# Reading mutations in a minibinder against PhnN

The surface covered by this binder consists of a short helix rich in alanine, the loops on either side of it, and polar residues from a second helix. It belongs to ribose 1,5-bisphosphate phosphokinase PhnN from Rhodobacterales. No experiments stand behind what follows: structures and binding outcomes alike are computed predictions.

Target sequence: MSEGGTVPGRLIAVVGPSGVGKDSLMEALCAKRPDLVRVRRVVTRAPEAGGEDFEAISPALFAARAAGGDFALHWQAHGLSYGIPREVHQTLARGQDALANLSRAMLGQAARVFPGLHVLHVTARPEVLAARLAGRGREGRAEIARRLARPAPAFPAGLTVTEIDNSGPLERAVDAALSALYPERV

Starting binder sequence: VDYSLLTESEKRQLAESQARRLREALEELAREGGRAARRRRAERLAAFRARLRELFGDEADEYFRYYMQ

In silico complex, binder last:
Amino acid sequence: MSEGGTVPGRLIAVVGPSGVGKDSLMEALCAKRPDLVRVRRVVTRAPEAGGEDFEAISPALFAARAAGGDFALHWQAHGLSYGIPREVHQTLARGQDALANLSRAMLGQAARVFPGLHVLHVTARPEVLAARLAGRGREGRAEIARRLARPAPAFPAGLTVTEIDNSGPLERAVDAALSALYPERV
Amino acid sequence: VDYSLLTESEKRQLAESQARRLREALEELAREGGRAARRRRAERLAAFRARLRELFGDEADEYFRYYMQ
């Protein structure tokens, strides 16, 4: 049978520093593209109001599920475990793109698991990001800006990476991301 | 992996997850066919049955029938 709509979808990995607006950007992208599926991560952290909607499970259950092959990717960071459910493969096989928050450190492995990987690297000017984080009351703006200005390691070679500046209105960042992901859209 | 650390609800969640993975694997093996695929099918079923025994003890056969109906 001729099925012109069977091209697999892409995993779109969203990476960027804390406070840059990754969740807001991802929410807005999915609102504009109903066929774009947001991956719900599995995390060993207790759920909290606001922020990312994730499936919270115990460390023991996480370990058992990981051993059983439940995750397309899984990793540890800051004493927590994170997993991308294997069901994402079914989403991509149906021709839908999937949007996922990933650790920058996982991009090499993600590229091996997902051949069409596209990275949205979301940034903001350090002074803008420092102002956003200082409003949370933990650190001073100058201290935050200094921490944020430190160089980050280069991305693995060969990745498709789109740089998204989120220093200004969210709508501008959304439009830039859509243009890069769907270059002939309205 | 220490399954004794799982609650009963977690044991059921794990079993359901592994049953879904098993069904997907069995469908793929059925499409492949042949002697090697039949052998891998038997191995997968035996492994799942052994896992249910680790999780549920004497109730394992009942869970196996439930998932493999």

The 69-residue minibinder met the target with its opening loop and first helix. Binder V1, L5, L6 and L14 lay against the target helix bearing A60, L61, A64 and R65. Binder E10, S17, R21 and E24 made hydrogen bonds to the surrounding surface. Each variant was built from, and compared with, the current lead, meaning the best design up to that point.

## 1. R21→Q

Variant R21→Q behaved as an improved binder in the prediction and became the current lead. Binder R21, on the first helix, had hydrogen-bonded to the backbone of target G68 and G69, but its positive charge sat near that of target R86. Glutamine kept the bond to G68, added one to target D70 and rested against R86. Binder Q18 also gained a bond to the G68 backbone. A neutral amide probably helped by supplying hydrogen bonds without charge repulsion.

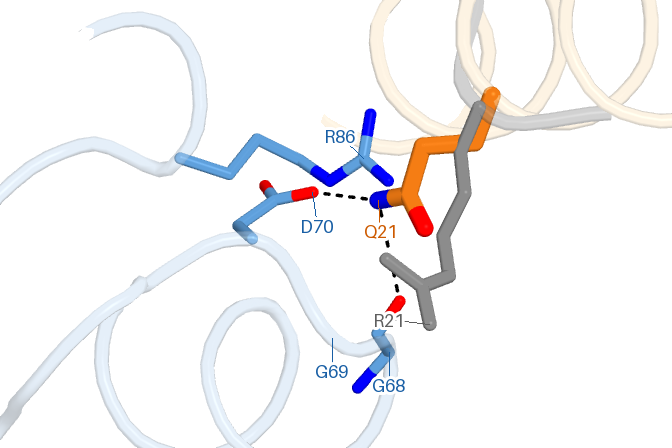
R21→Q beside target G68, G69, D70 and R86, with the old side chain in gray, the new one in orange and target residues in blue. Each close-up shows one of several predicted models, with close polar atoms joined by dashes; the text goes by what most predictions agree on, which may be fewer bonds.

## 2. L14→A

The binder with L14→A was a weaker predicted hit than the current lead and was set aside. Leucine had reached from the first helix to target A64 and R65, whereas alanine only grazed target L61. New contacts from binder V1 to target A63 and from binder Q18 to target G68 did not compensate. A lone methyl group was probably too small to fill the space between the helices.

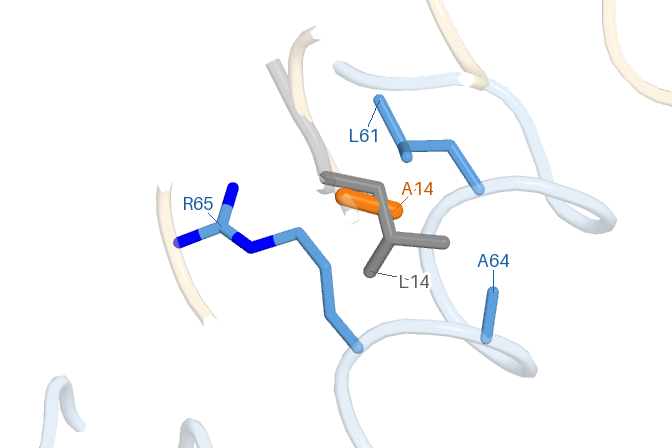
L14→A with target L61, A64 and R65.

## 3. L6→F

Predicted engagement of the target by the L6→F variant waned sharply. Binder L6, in the opening loop, had nestled against target A60 and L61. With phenylalanine, the binder could not be placed reliably, so its new contacts were unknown. Both residues are hydrophobic, which suggests that the size or shape of the rigid ring was the difficulty.

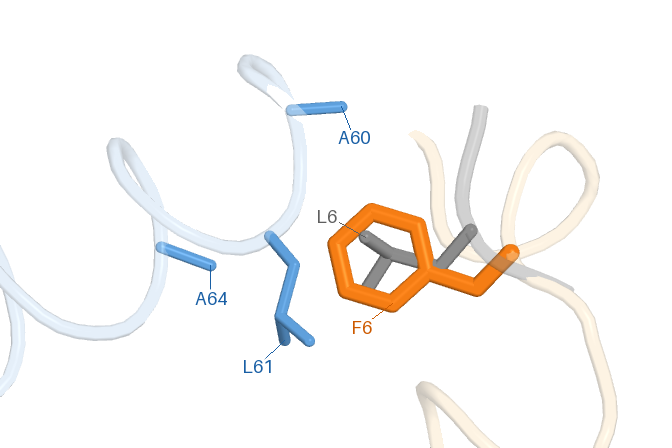
L6→F with target A60, L61 and A64.

## 4. L14→F + Q21→R + E62→S

Variant L14→F + Q21→R + E62→S was predicted to be an improved binder, and all three mutations passed into the current lead. Binder F14 kept leucine's contacts with target A64 and R65 and extended to G68. Glycine has no side chain, so it leaves backbone exposed for a flat ring to cover. Binder V1 gained contact with target A63, while binder Q18 settled against G68 and bonded to target D70.

Restoring binder R21 gave up that position's bond to D70 and brought positive charge back beside target R86. Binder position 62, on the third helix, had no lasting target contact before or after. The ring was the likeliest source of the gain, but this variant could not separate the three effects.

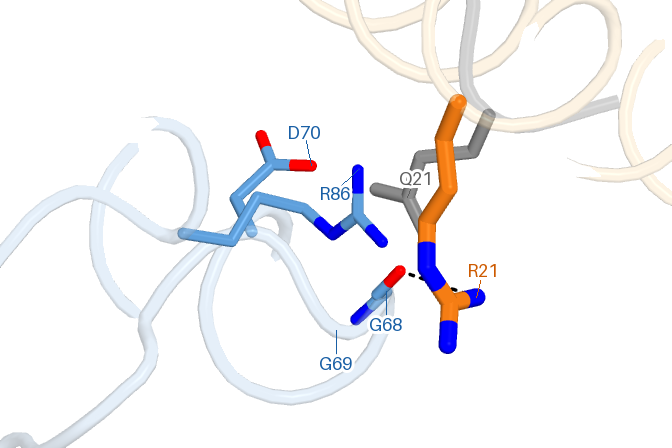
Q21→R with target G68, G69, D70 and R86.

## 5. F14→V

The binder with F14→V was computed to be a much weaker hit than the current lead. Where the ring had covered target A64, R65 and G68, valine merely brushed L61 and A64. Binder Q18 lost its bond to target D70, and a new salt bridge between binder R20 and target E87 did not rescue the variant. Like alanine, valine probably lacked reach, and its branching next to the backbone also suits helices less well.

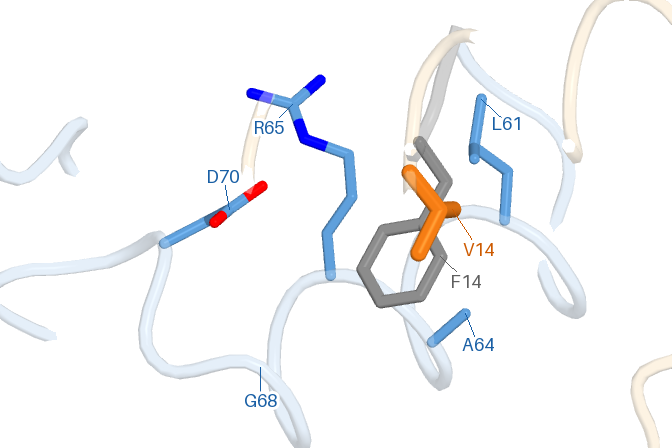
F14→V with target L61, A64, R65, G68 and D70.

## 6. S17→H

Modelled engagement of the target fell steeply with S17→H. The small hydroxyl of binder S17, on the first helix, had hydrogen-bonded to target D70. Histidine leaned on target R65 instead. Binder Q18 also lost its packing against target G68, and binder E24 lost a salt bridge to target R86. The larger side chain may have both removed a useful bond and crowded its neighbours.

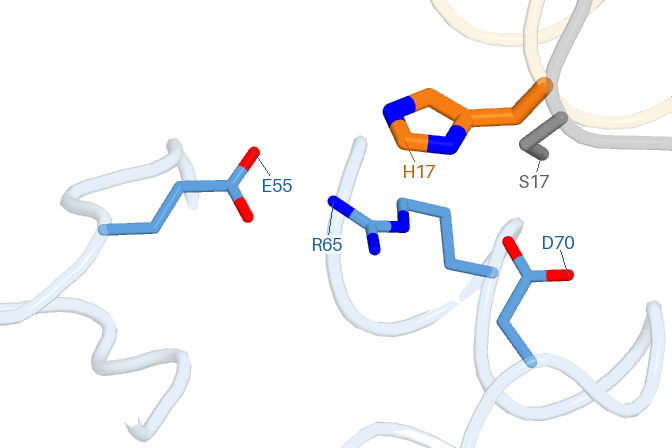
S17→H with target E55, R65 and D70.

## 7. L6→V

Variant L6→V behaved as a severely compromised binder in the prediction. Valine still touched target A60 and L61, but the binder shifted on the surface. Binder Y3 and F14 picked up target L61, and binder E10 bonded to the backbone of target S58. Meanwhile, F14 left target A64 and G68, and binder V1 left target A63. With both a larger and a smaller replacement faring badly, leucine appeared to provide the fit that held other contacts in register.

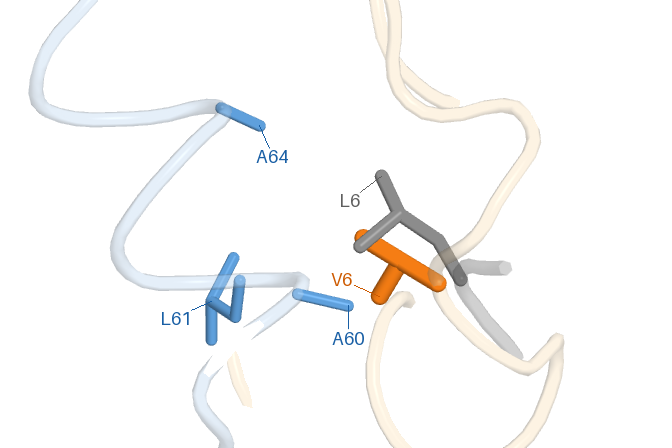
L6→V with target A60, L61 and A64.

## 8. Q18→L

The binder with Q18→L was a far weaker predicted hit than the current lead. Binder Q18, on the first helix, had lain against target G68 and hydrogen-bonded to both its backbone and target D70. Leucine, whose side chain cannot make such bonds, found no stable contact. Binder F14 also lost touch with G68. Binder R21 gained a salt bridge to D70, apparently too little to replace the amide's interactions.

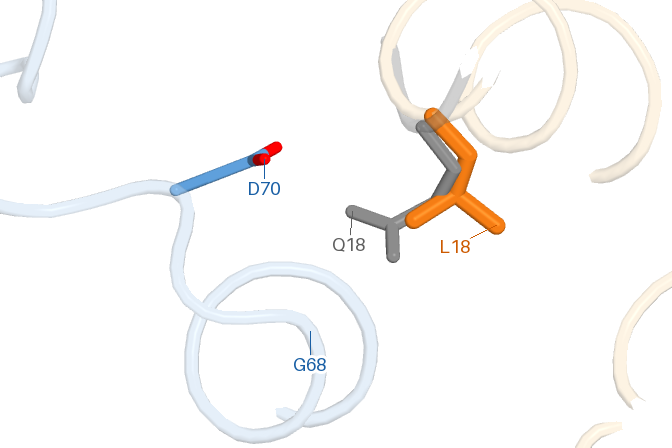
Q18→L with target G68 and D70.

## 9. E10→Q

Engagement of the target by the E10→Q variant was predicted to wane greatly. At this site early in the first helix, both side chains hydrogen-bonded to target S58 and lay against target L61, so the contacts did not explain the loss. One possibility is that a charged carboxylate accepted the serine's hydrogen bond more strongly than a neutral amide.

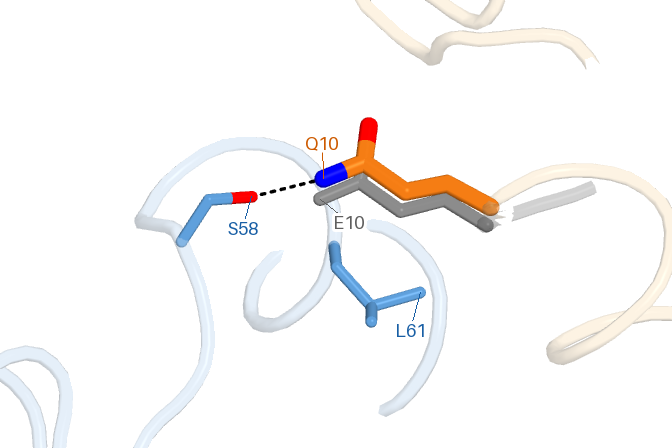
E10→Q with target S58 and L61.

## 10. Y66→R

Variant Y66→R was modelled as roughly equivalent to the current lead and was not carried forward. Neither residue kept up contact with the target from this position on the binder's third helix. That probably explains why so large a chemical change mattered so little.

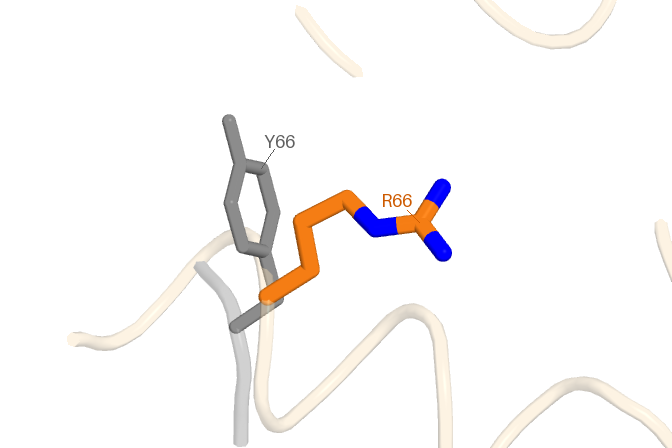
Y66→R, with no target residue near enough to be drawn.

## 11. F14→N

The binder with F14→N came out as a much weaker predicted hit than the current lead. The ring that had covered target A64, R65 and G68 gave way to a small polar amide, and no dependable bound arrangement emerged. Together with the alanine and valine results, this pointed to a need for substantial hydrophobic bulk at binder position 14.

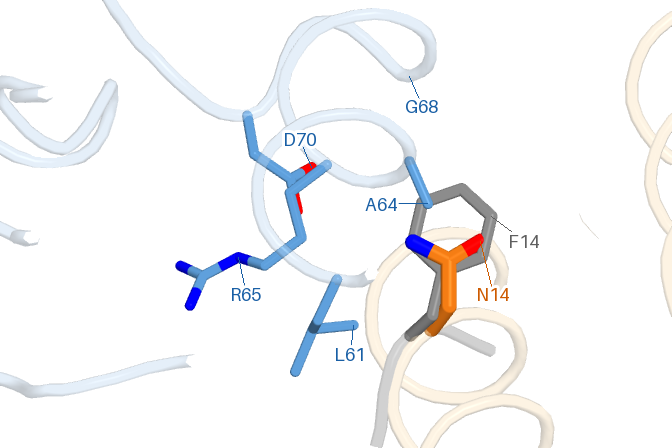
F14→N with target L61, A64, R65, G68 and D70.

## 12. Q13→K + S17→Y + Q18→K

Computed engagement of the target dropped heavily with Q13→K + S17→Y + Q18→K. In the current lead, binder Q13 only skimmed target L61, but binder S17 and Q18 both bonded to target D70, and Q18 also held target G68. The variant's placement was too uncertain to assign contacts. Disruption of those bonds would fit the earlier results at positions 17 and 18, although no single mutation could be blamed.

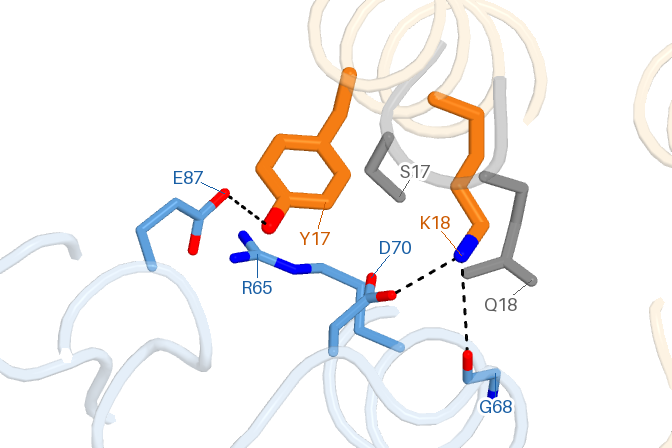
S17→Y + Q18→K with target R65, G68, D70 and E87.

## 13. L5→F + Q13→Y + R51→Y

Variant L5→F + Q13→Y + R51→Y was predicted to be a badly compromised binder. The original residues had made only glancing contacts: binder L5 with target A60, binder Q13 with target L61, and binder R51, on the second helix, with target G68. No trustworthy complex was obtained with the aromatic replacements. One or more rings may have crowded the rim of the interface or disturbed the binder's fold.

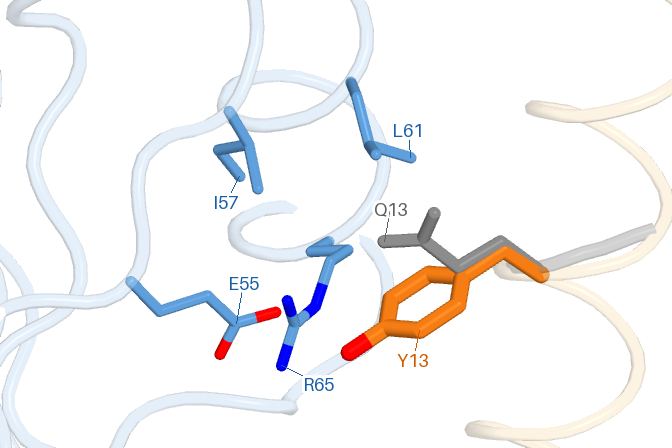
Q13→Y, with the variant laid onto the earlier design's pose, beside target E55, I57, L61 and R65.

## 14. Q18→M

The binder with Q18→M was modelled as a far weaker hit than the current lead. Methionine kept none of glutamine's steady contacts with target G68 and D70. Binder R21 again formed a salt bridge to D70, while binder E24 lost its bridge to target R86. Methionine resembles glutamine in length and flexibility, so this result and the leucine result suggested that hydrogen bonding mattered more here than size.

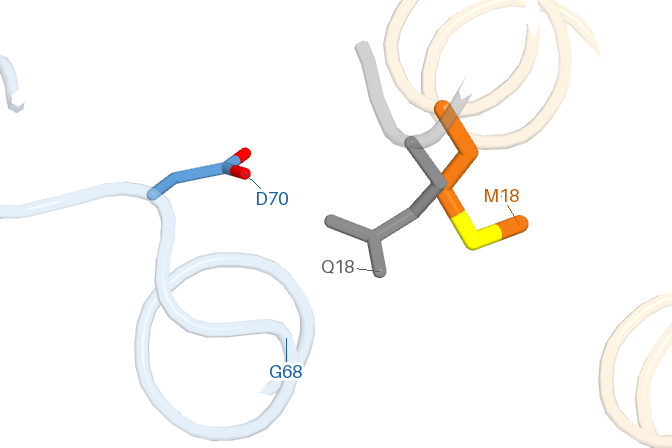
Q18→M with target G68 and D70.

## 15. R40→K + D61→E + S62→A

Predicted engagement of the target by the R40→K + D61→E + S62→A variant waned. Binder position 40 lay on the second helix and positions 61 and 62 on the third. None touched the target consistently before or after, so the contacts offered no explanation. An indirect effect on the binder's fold was possible.

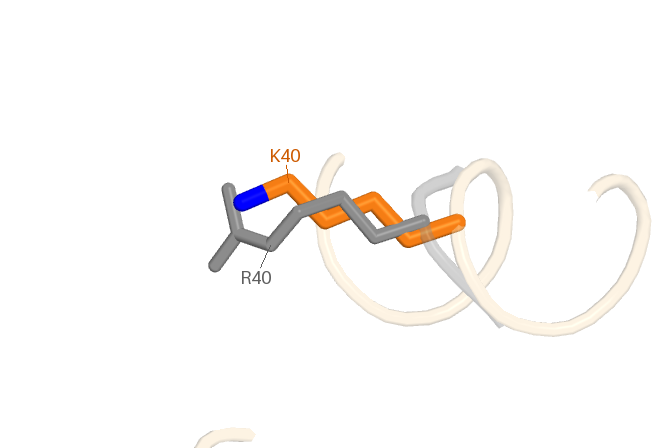
R40→K, with no target residue near enough to be drawn.

## 16. R21→Q

Variant R21→Q behaved as an improved binder in the prediction and became the current lead. Binder R21 had bonded to the backbone of target G68 and touched target G69 and the like-charged R86. Glutamine bonded to both glycine backbones and to target D70, while still resting against R86. The same mutation had now helped in two backgrounds, plausibly by relieving repulsion and adding a bond to D70. This implied that the fourth variant had improved despite its arginine.

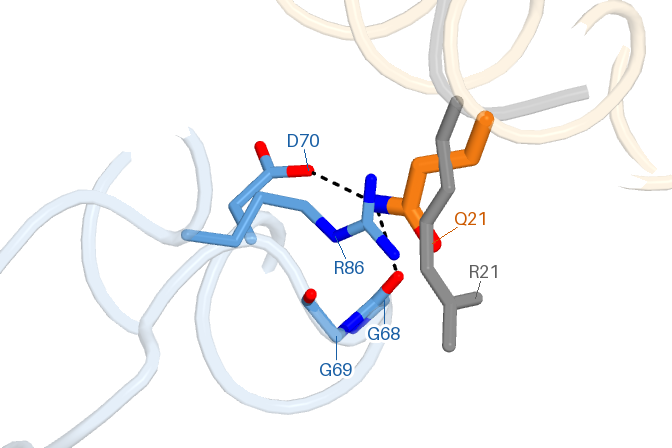
R21→Q with target G68, G69, D70 and R86.

## The resulting design

The best design overall was variant 16, which differed from the start by L14→F + R21→Q + E62→S. Its predicted binding was far better than that of the start, and its interface was modelled with confidence. E62→S was never tested alone, so its contribution remained unknown.

Final binder sequence: VDYSLLTESEKRQFAESQARQLREALEELAREGGRAARRRRAERLAAFRARLRELFGDEADSYFRYYMQ

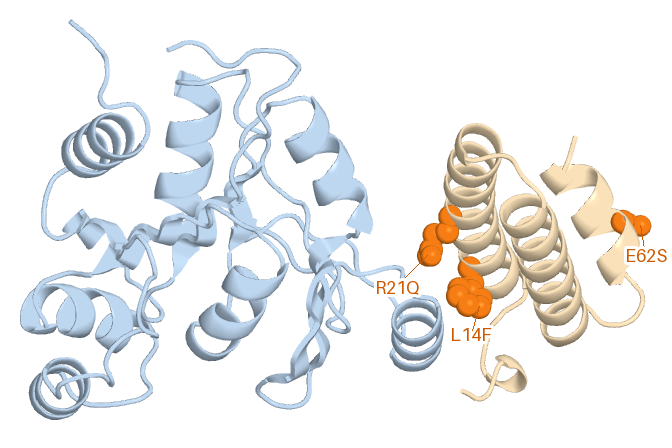
The whole final complex, with the target in pale blue, the binder in pale orange and the side chains that differ from the start as orange spheres.

## What this target wants from a binder

Along the target's short helix, the predictions favored closely fitted hydrophobic side chains. Leucine suited binder position 6, against target A60 and L61. Binder position 14 called for a large nonpolar residue, with phenylalanine spanning target A64, R65 and G68 in the best design.

At the target loop from G68 to D70, they favored neutral hydrogen-bonding residues: a small serine at binder position 17 and glutamines at 18 and 21. Glutamate was preferred to glutamine at binder position 10, facing target S58. Binder V1 and Y3 covered target A64, and binder E24 paired with target R86 and Q90, although these positions were never varied.

The predictions argued against valine or phenylalanine at binder position 6, small or polar residues at 14, bulk at 17, nonpolar residues at 18, and arginine at 21 beside target R86. They also favored caution outside the core of the interface, where a set of aromatic mutations at the rim and a set of conservative ones away from the target both lowered expected binding.